# Redesigning a minibinder for a winged helix-turn-helix regulator

Our target, a winged helix-turn-helix transcriptional regulator from the Terrabacteria group: MDYGTCAAVCNVLSDATRLKIVDMLSCEEMCACDLLEHLEISQSTLSYHMKALTSCGLVLGEKQGPWMRYHLDTTRFEELARYIGHLSMEKEDCICEAAKRNCADSIKVNEQMEEKK

Our starting minibinder, 93 residues long: HPKSAEELELDEELQEVIEELGDVGYDVLEAHLKAGNTEIAAELMSAAKEAVQEFDELEEEYKEAESAEEKREVLEEMRAILEEHAAAAEKYQ

The predicted pose of the binder on its target:
């Protein structure tokens, strides 16, 4: 996972109904009818939310007869949680230390060359 | 009173048109989310939400419809919205 894909997944989770759906699915695998009963939303609105969640890989859907059945991809959620936690973590190999070191060396050389010209 | 064969066929068509709406632009959305293209993904999701809001009203009309002919008219309207949404979604491919 990287900055771009993490941001994309976070955008999908940036909805209270989708967060509630994730929470409900953490308890057990559910079919579309179970979700509709608890959420008081239309079938089209549920399909919209579930398509967003499945398209980013947080939820897996399977057709079971005329019905969709959904469950969380816990591996994908664990990956997201680790990535977000790592972003806020104090760490020895932080992006600024490595980038500063390489960038500072390059800037000093370029500045000497440009100033002499 | 059990539903007639015609009523069951109309209910199946309702399920099909709802499913077809949800499938519009799905593969494109998935590709952009995997690539981290958040602005394009958000535009696709916003367009889908607008189409779904139109479906919300029509789903209620379908449930309140008292005749097969009224249900058929609602489904024709839903298919027109689906075709319009599908055409609009092509610009994101």
């Amino acid at each position: 996972m990287d900055y771009g894909t993490c941001a994309a997944v976070c955008n999908v989770l940036s909805d209270a109904t989708r967060l509630k759906i994730v929470d409900m699915l953490s308890c057990e695998e559910m079919c579309a009818c179970d979700l509709l009963e608890h959420l008081e939303i239309s079938q089209s609105t549920l399909s919209y939310h579930m398509k967003a969640l499945t398209s980013c890989g947080l939820v897996l859907g399977e057709k079971q007869g005329p019905w969709m059945r959904y469950h969380l991809d816990t591996t994908r959620f664990e990956e997201l949680a680790r990535y977000i936690g790592h972003l806020s973590m104090e760490k020895e190999d932080c992006i600024c230390e490595a980038a500063k070191r390489n960038c500072a060396d390059s800037i000093k050389v370029n500045e000497q060359m440009e100033e002499k010209k | 009173h059990p539903k007639s064969a015609e009523e069951l066929e109309l209910d199946e068509e309702l399920q099909e048109v709802i499913e077809e709406l949800g499938d519009v632009g799905y593969d494109v959305l998935e590709a952009h989310l995997k690539a981290g293209n958040t602005e394009i993904a958000a535009e696709l999701m916003s367009a889908a939400k607008e189409a779904v809001q139109e479906f919300d009203e029509l789903e209620e009309e379908y449930k309140e419809a008292e005749s097969a002919e009224e249900k058929r008219e609602v489904l024709e309207e839903m298919r027109a919205i689906l075709e319009e949404h599908a055409a609009a979604a092509e610009k994101y491919q």

Let's look at the site, which is mostly helical. The binder's first helix meets target Q43, K51 and K63. Its second lies against target T54, S55 and C56, reaching A8 and V12, and its third runs along target S42, S44, T45 and Y48.

Every structure and outcome here is a computed prediction, and real binding may differ. At each step we mutate the binder and compare it with the baseline, the best design so far.

## Step 1: E19N

We begin with E19N, which is predicted to impair binding severely. Binder E19, on helix 1, forms a salt bridge with target K63. The shorter, neutral asparagine finds no lasting partner, so the lost charge pair is the likely cause.

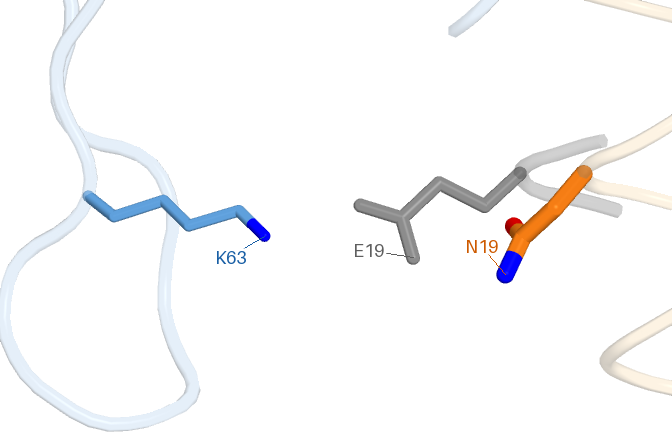
E19N near target K63, with the old side chain gray, the new one orange and target residues blue. The close-ups each come from a single predicted structure, whose polar contacts are dashed; a bond that most other predictions lack is treated as absent in the text.

## Step 2: D56F

With D56F, the modelled interaction gets much weaker. The helix 3 aspartate hydrogen-bonds to target S42 and T45. A bulky phenyl ring cannot do that, and the complex no longer has a reliable predicted arrangement.

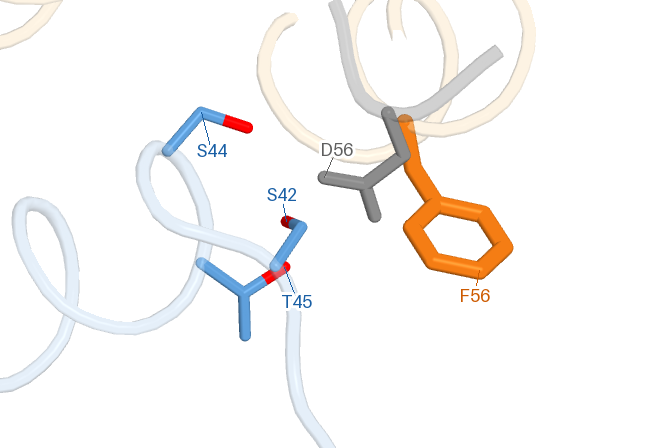
D56F beside target S42, S44 and T45.

## Step 3: Y26D

Y26D is computed to be highly unfavorable. On helix 2, the tyrosine rests against target K51, T54 and S55, hydrogen-bonding to T54 and the S55 backbone. Aspartate keeps only the K51 contact, and binder D23 loses its salt bridge to that lysine. A small acid apparently cannot replace the ring.

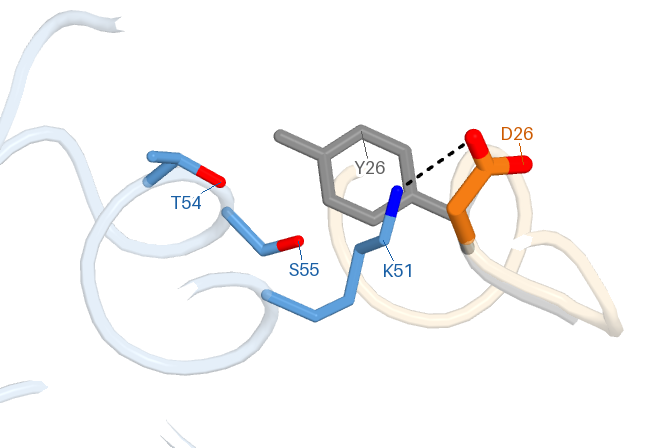
Y26D with target K51, T54 and S55.

## Step 4: G36Q, M45H and F55H

Together, G36Q, M45H and F55H are expected to reduce affinity sharply. Binder loop position 36 only grazes the target either way. On helix 3, H45 hydrogen-bonds to target Y48 but gives up methionine's packing on target V12, while H55 loosens the contact with target S44. The binder shifts and its Y26 loses its hydrogen bonds. We cannot single out a culprit.

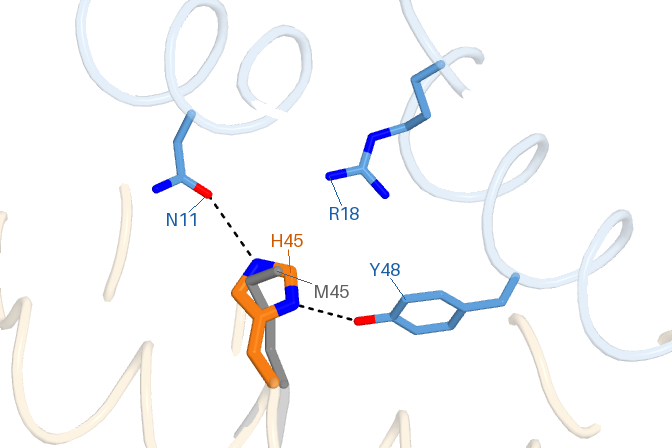
M45H near target N11, R18 and Y48, with the old binder overlaid on the new pose.

## Step 5: E19F, L29F and E30K

When we combine E19F, L29F and E30K, the modelled interaction weakens greatly. Binder positions 29 and 30 still lie against target S55, but F19 cannot form the salt bridge to target K63, and binder M45 loses its backbone hydrogen bond to target Y48. Given step 1, I suspect the missing bridge.

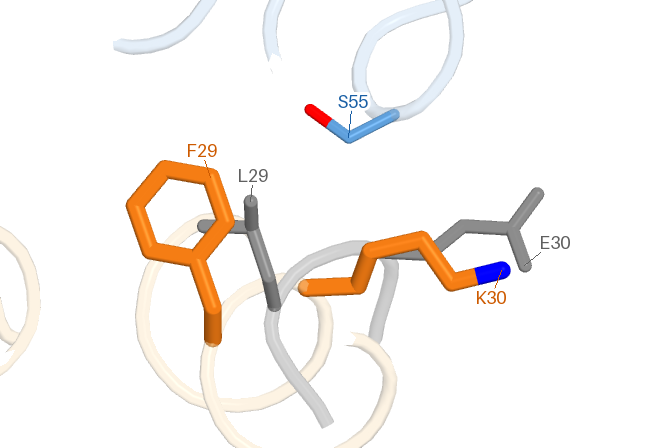
L29F and E30K beside target S55.

## Step 6: E30K

Alone, E30K is predicted to improve binding. Both side chains pack against target S55, and binder Y26 actually loses its bond to the S55 backbone, so the contacts don't explain the gain. Reversing a charge may suit this very acidic binder. We carry E30K into the baseline.

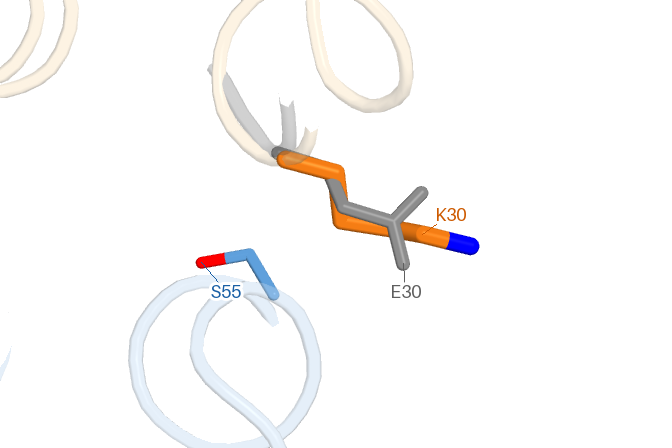
E30K next to target S55.

## Step 7: L33V, M45L and K49E

The combination of L33V, M45L and K49E is computed to be unfavorable. At the end of helix 2, the smaller V33 keeps target A8 and C56 but loses V12 and S55. Binder L45 trades target V12 and Y48 for A52, while E49 still leans on target Y48. Thinner hydrophobic packing may be responsible, though the mutations act together.

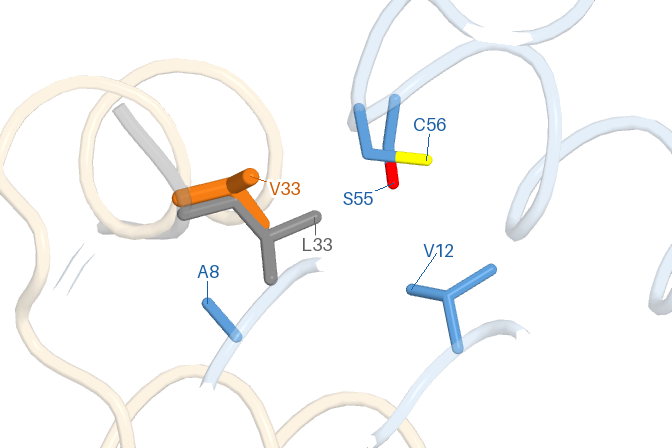
L33V among target A8, V12, S55 and C56.

## Step 8: E77K

E77K leaves predicted binding essentially unchanged. This helix 4 position makes no sustained target contact with either charge. We keep the baseline.

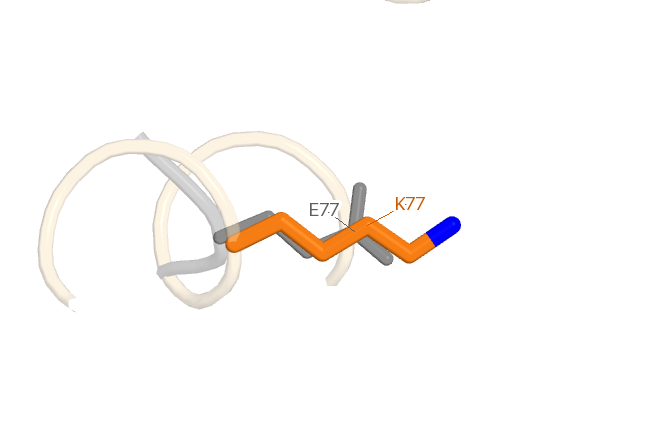
E77K, with no target residue close enough to show.

## Step 9: Y26A

Y26A is expected to reduce affinity substantially. Alanine still touches target K51, but the packing on S55 and the hydrogen bond to T54 disappear. Since this replacement is neutral, the trouble with aspartate in step 3 probably went beyond charge.

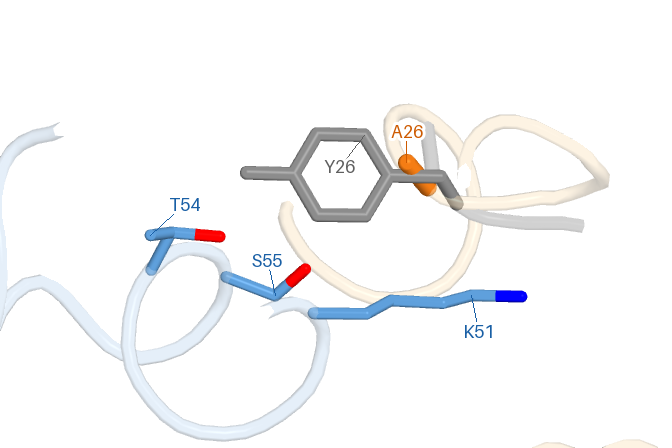
Y26A facing target K51, T54 and S55.

## Step 10: Q15N, Y26F and K34A

With Q15N, Y26F and K34A, the modelled interaction gets weaker. Binder N15 preserves the hydrogen bond to target Q43, and position 34 merely brushes target T5 before and after. F26 keeps the ring against target K51 and S55 but lacks the hydroxyl that bonds to T54. That is a plausible cause, although it isn't isolated.

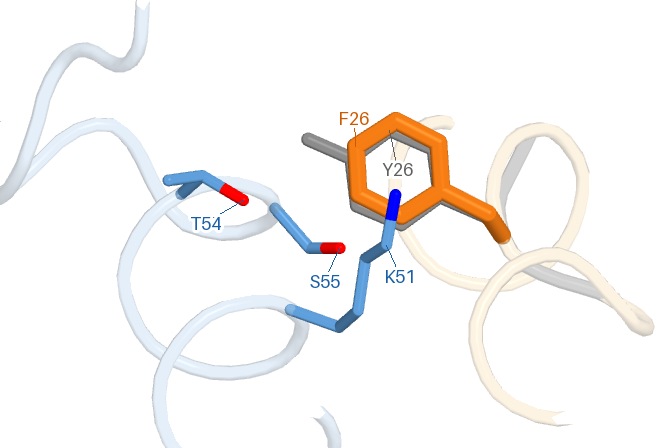
Y26F alongside target K51, T54 and S55.

## Step 11: D23N, L29A and K34A

D23N, L29A and K34A together are predicted to impair binding badly. In the baseline, binder D23 pairs with target K51 and L29 covers target S55. The mutations remove that charge and shrink the leucine and the peripheral K34. No trustworthy pose emerges, so we can't apportion the damage.

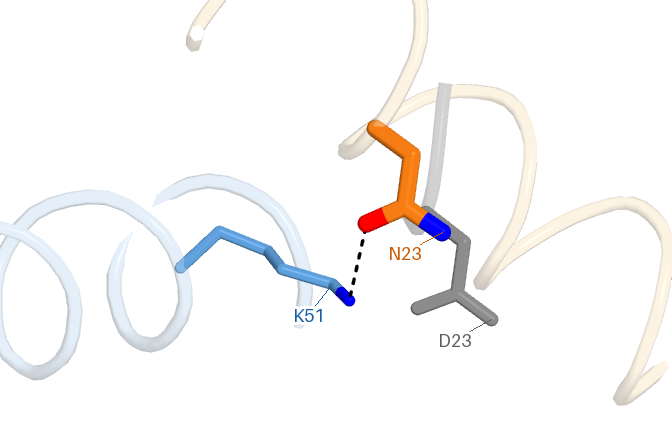
D23N near target K51.

## Step 12: M45V

For M45V, the computed effect is strongly unfavorable. Methionine reaches target V12 and makes a backbone hydrogen bond with target Y48. Valine loses both and simply rests on Y48. Its short side chain, branched near the backbone, may fit this helical position poorly.

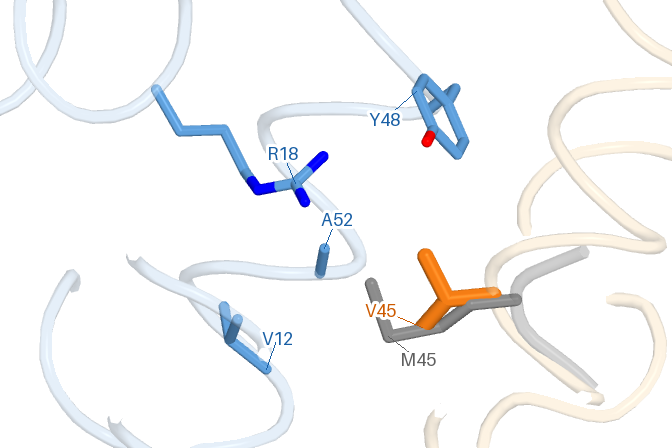
M45V amid target V12, R18, Y48 and A52.

## Step 13: L33I, T38A and D56S

With L33I, T38A and D56S, the modelled interaction gets stronger. Binder I33 retains target A8, S55 and C56 while releasing V12. A38 sits against target A7 and A8, as threonine did. S56 keeps hydrogen bonds to target S42 and T45, dropping the one the baseline made to S44. These contacts offer no clear reason for the gain, but all three mutations join the baseline.

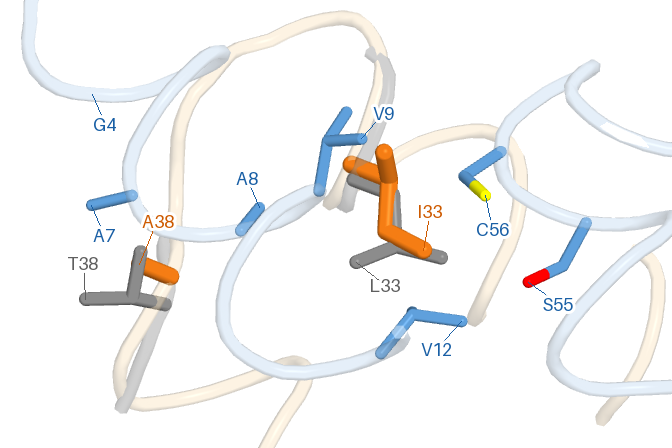
L33I and T38A with target G4, A7, A8, V9, V12, S55 and C56.

## Step 14: M45L

By itself, M45L has little effect on expected affinity. Leucine swaps target V12 for A52 and preserves the backbone hydrogen bond to target Y48. So V12 contact seems dispensable here, and leucine's extra reach may be what valine lacked. Methionine stays.

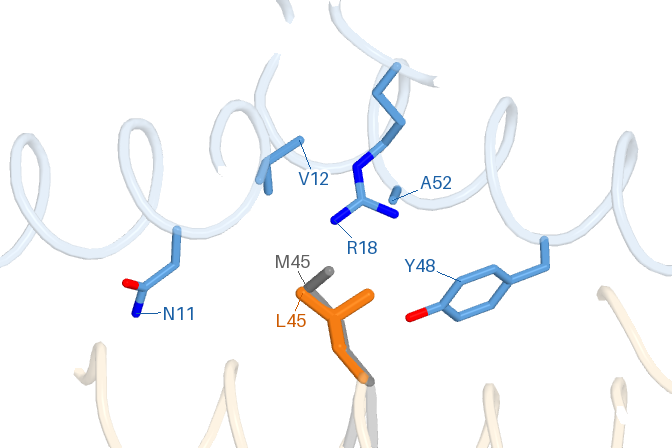
M45L surrounded by target N11, V12, R18, Y48 and A52.

## Step 15: E19K, K30F and G36S

E19K, K30F and G36S are jointly expected to reduce affinity steeply. Binder K19 replaces the acid that paired with target K63, and like charges may now repel. F30 leaves target S55, and S36 has no persistent contact. The binder moves, breaking the bond between its Y26 and target T54 and pulling its L29 and I33 off target S55. The blame may be shared.

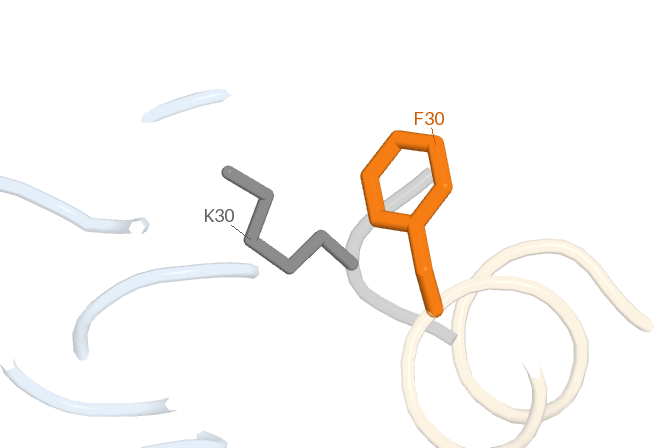
K30F, with the old binder overlaid on the new pose and no target residue near enough to draw.

## Step 16: S56D

Restoring aspartate with S56D is computed to be about neutral. Both residues hydrogen-bond to target S42 and T45. This suggests that the gain in step 13 came from L33I, T38A or both. We keep serine.

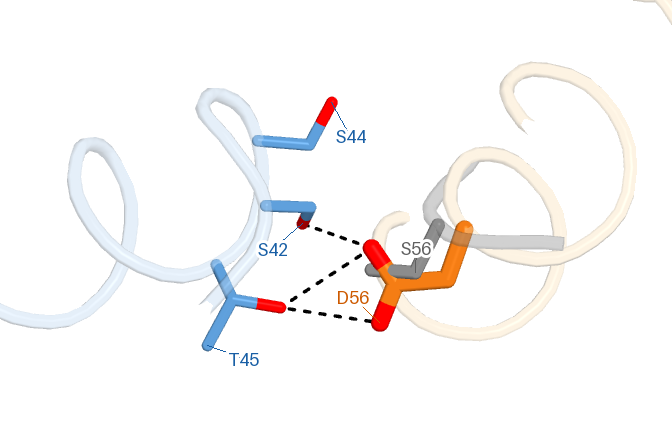
S56D beside target S42, S44 and T45.

## Step 17: A88E

With A88E, the modelled interaction stays much the same. Neither residue engages the target from this spot on helix 4, and the baseline stands.

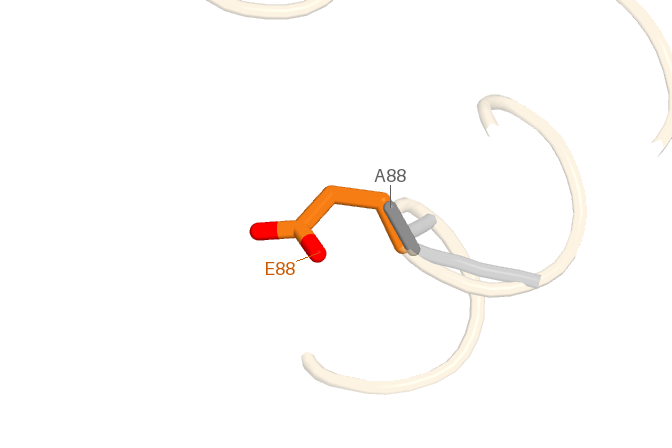
A88E, with no target residue within drawing range.

## Step 18: I18F

I18F is predicted to impair binding markedly. On helix 1, isoleucine packs against target Q43 and S44. Phenylalanine keeps only Q43, and binder F55 also loses target S44. The larger ring may disturb how helices 1 and 3 fit around this spot.

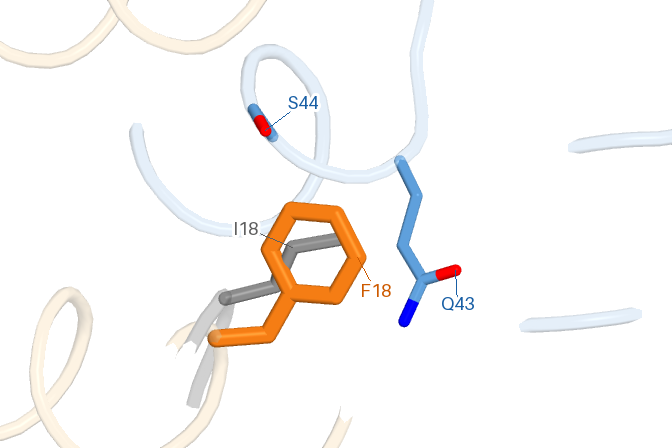
I18F near target Q43 and S44.

## The resulting design

Our best design comes from step 13 and carries E30K, L33I, T38A and D56S. Its interface is confidently modelled, and it is predicted to bind far better than the starting binder.

Its sequence: HPKSAEELELDEELQEVIEELGDVGYDVLKAHIKAGNAEIAAELMSAAKEAVQEFSELEEEYKEAESAEEKREVLEEMRAILEEHAAAAEKYQ

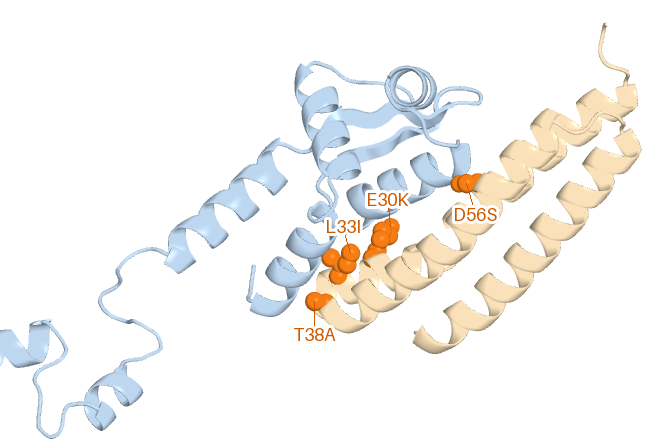
The final complex, with the target pale blue, the binder pale orange and side chains that differ from the start as orange spheres.

## What this target wants

So what do the predictions favor? On helix 1, they favor an acid at binder position 19 for target K63, probably another at 23 for target K51, and isoleucine at 18. On helix 2, they favor tyrosine at 26, offering a ring to target K51 and S55 and a hydroxyl to T54, and lysine over glutamate at 30. Isoleucine at 33 and alanine at 38, tested only together, suit the patch around target A8.

On helix 3, they favor methionine or leucine at binder position 45, near target Y48, and a small hydrogen-bonding residue, serine or aspartate, at 56 for target S42 and T45. The helix 4 positions we tried appear indifferent.

The predictions argue against breaking the salt bridges, shrinking position 26, placing valine at 45, or putting phenylalanine at 18 or 56.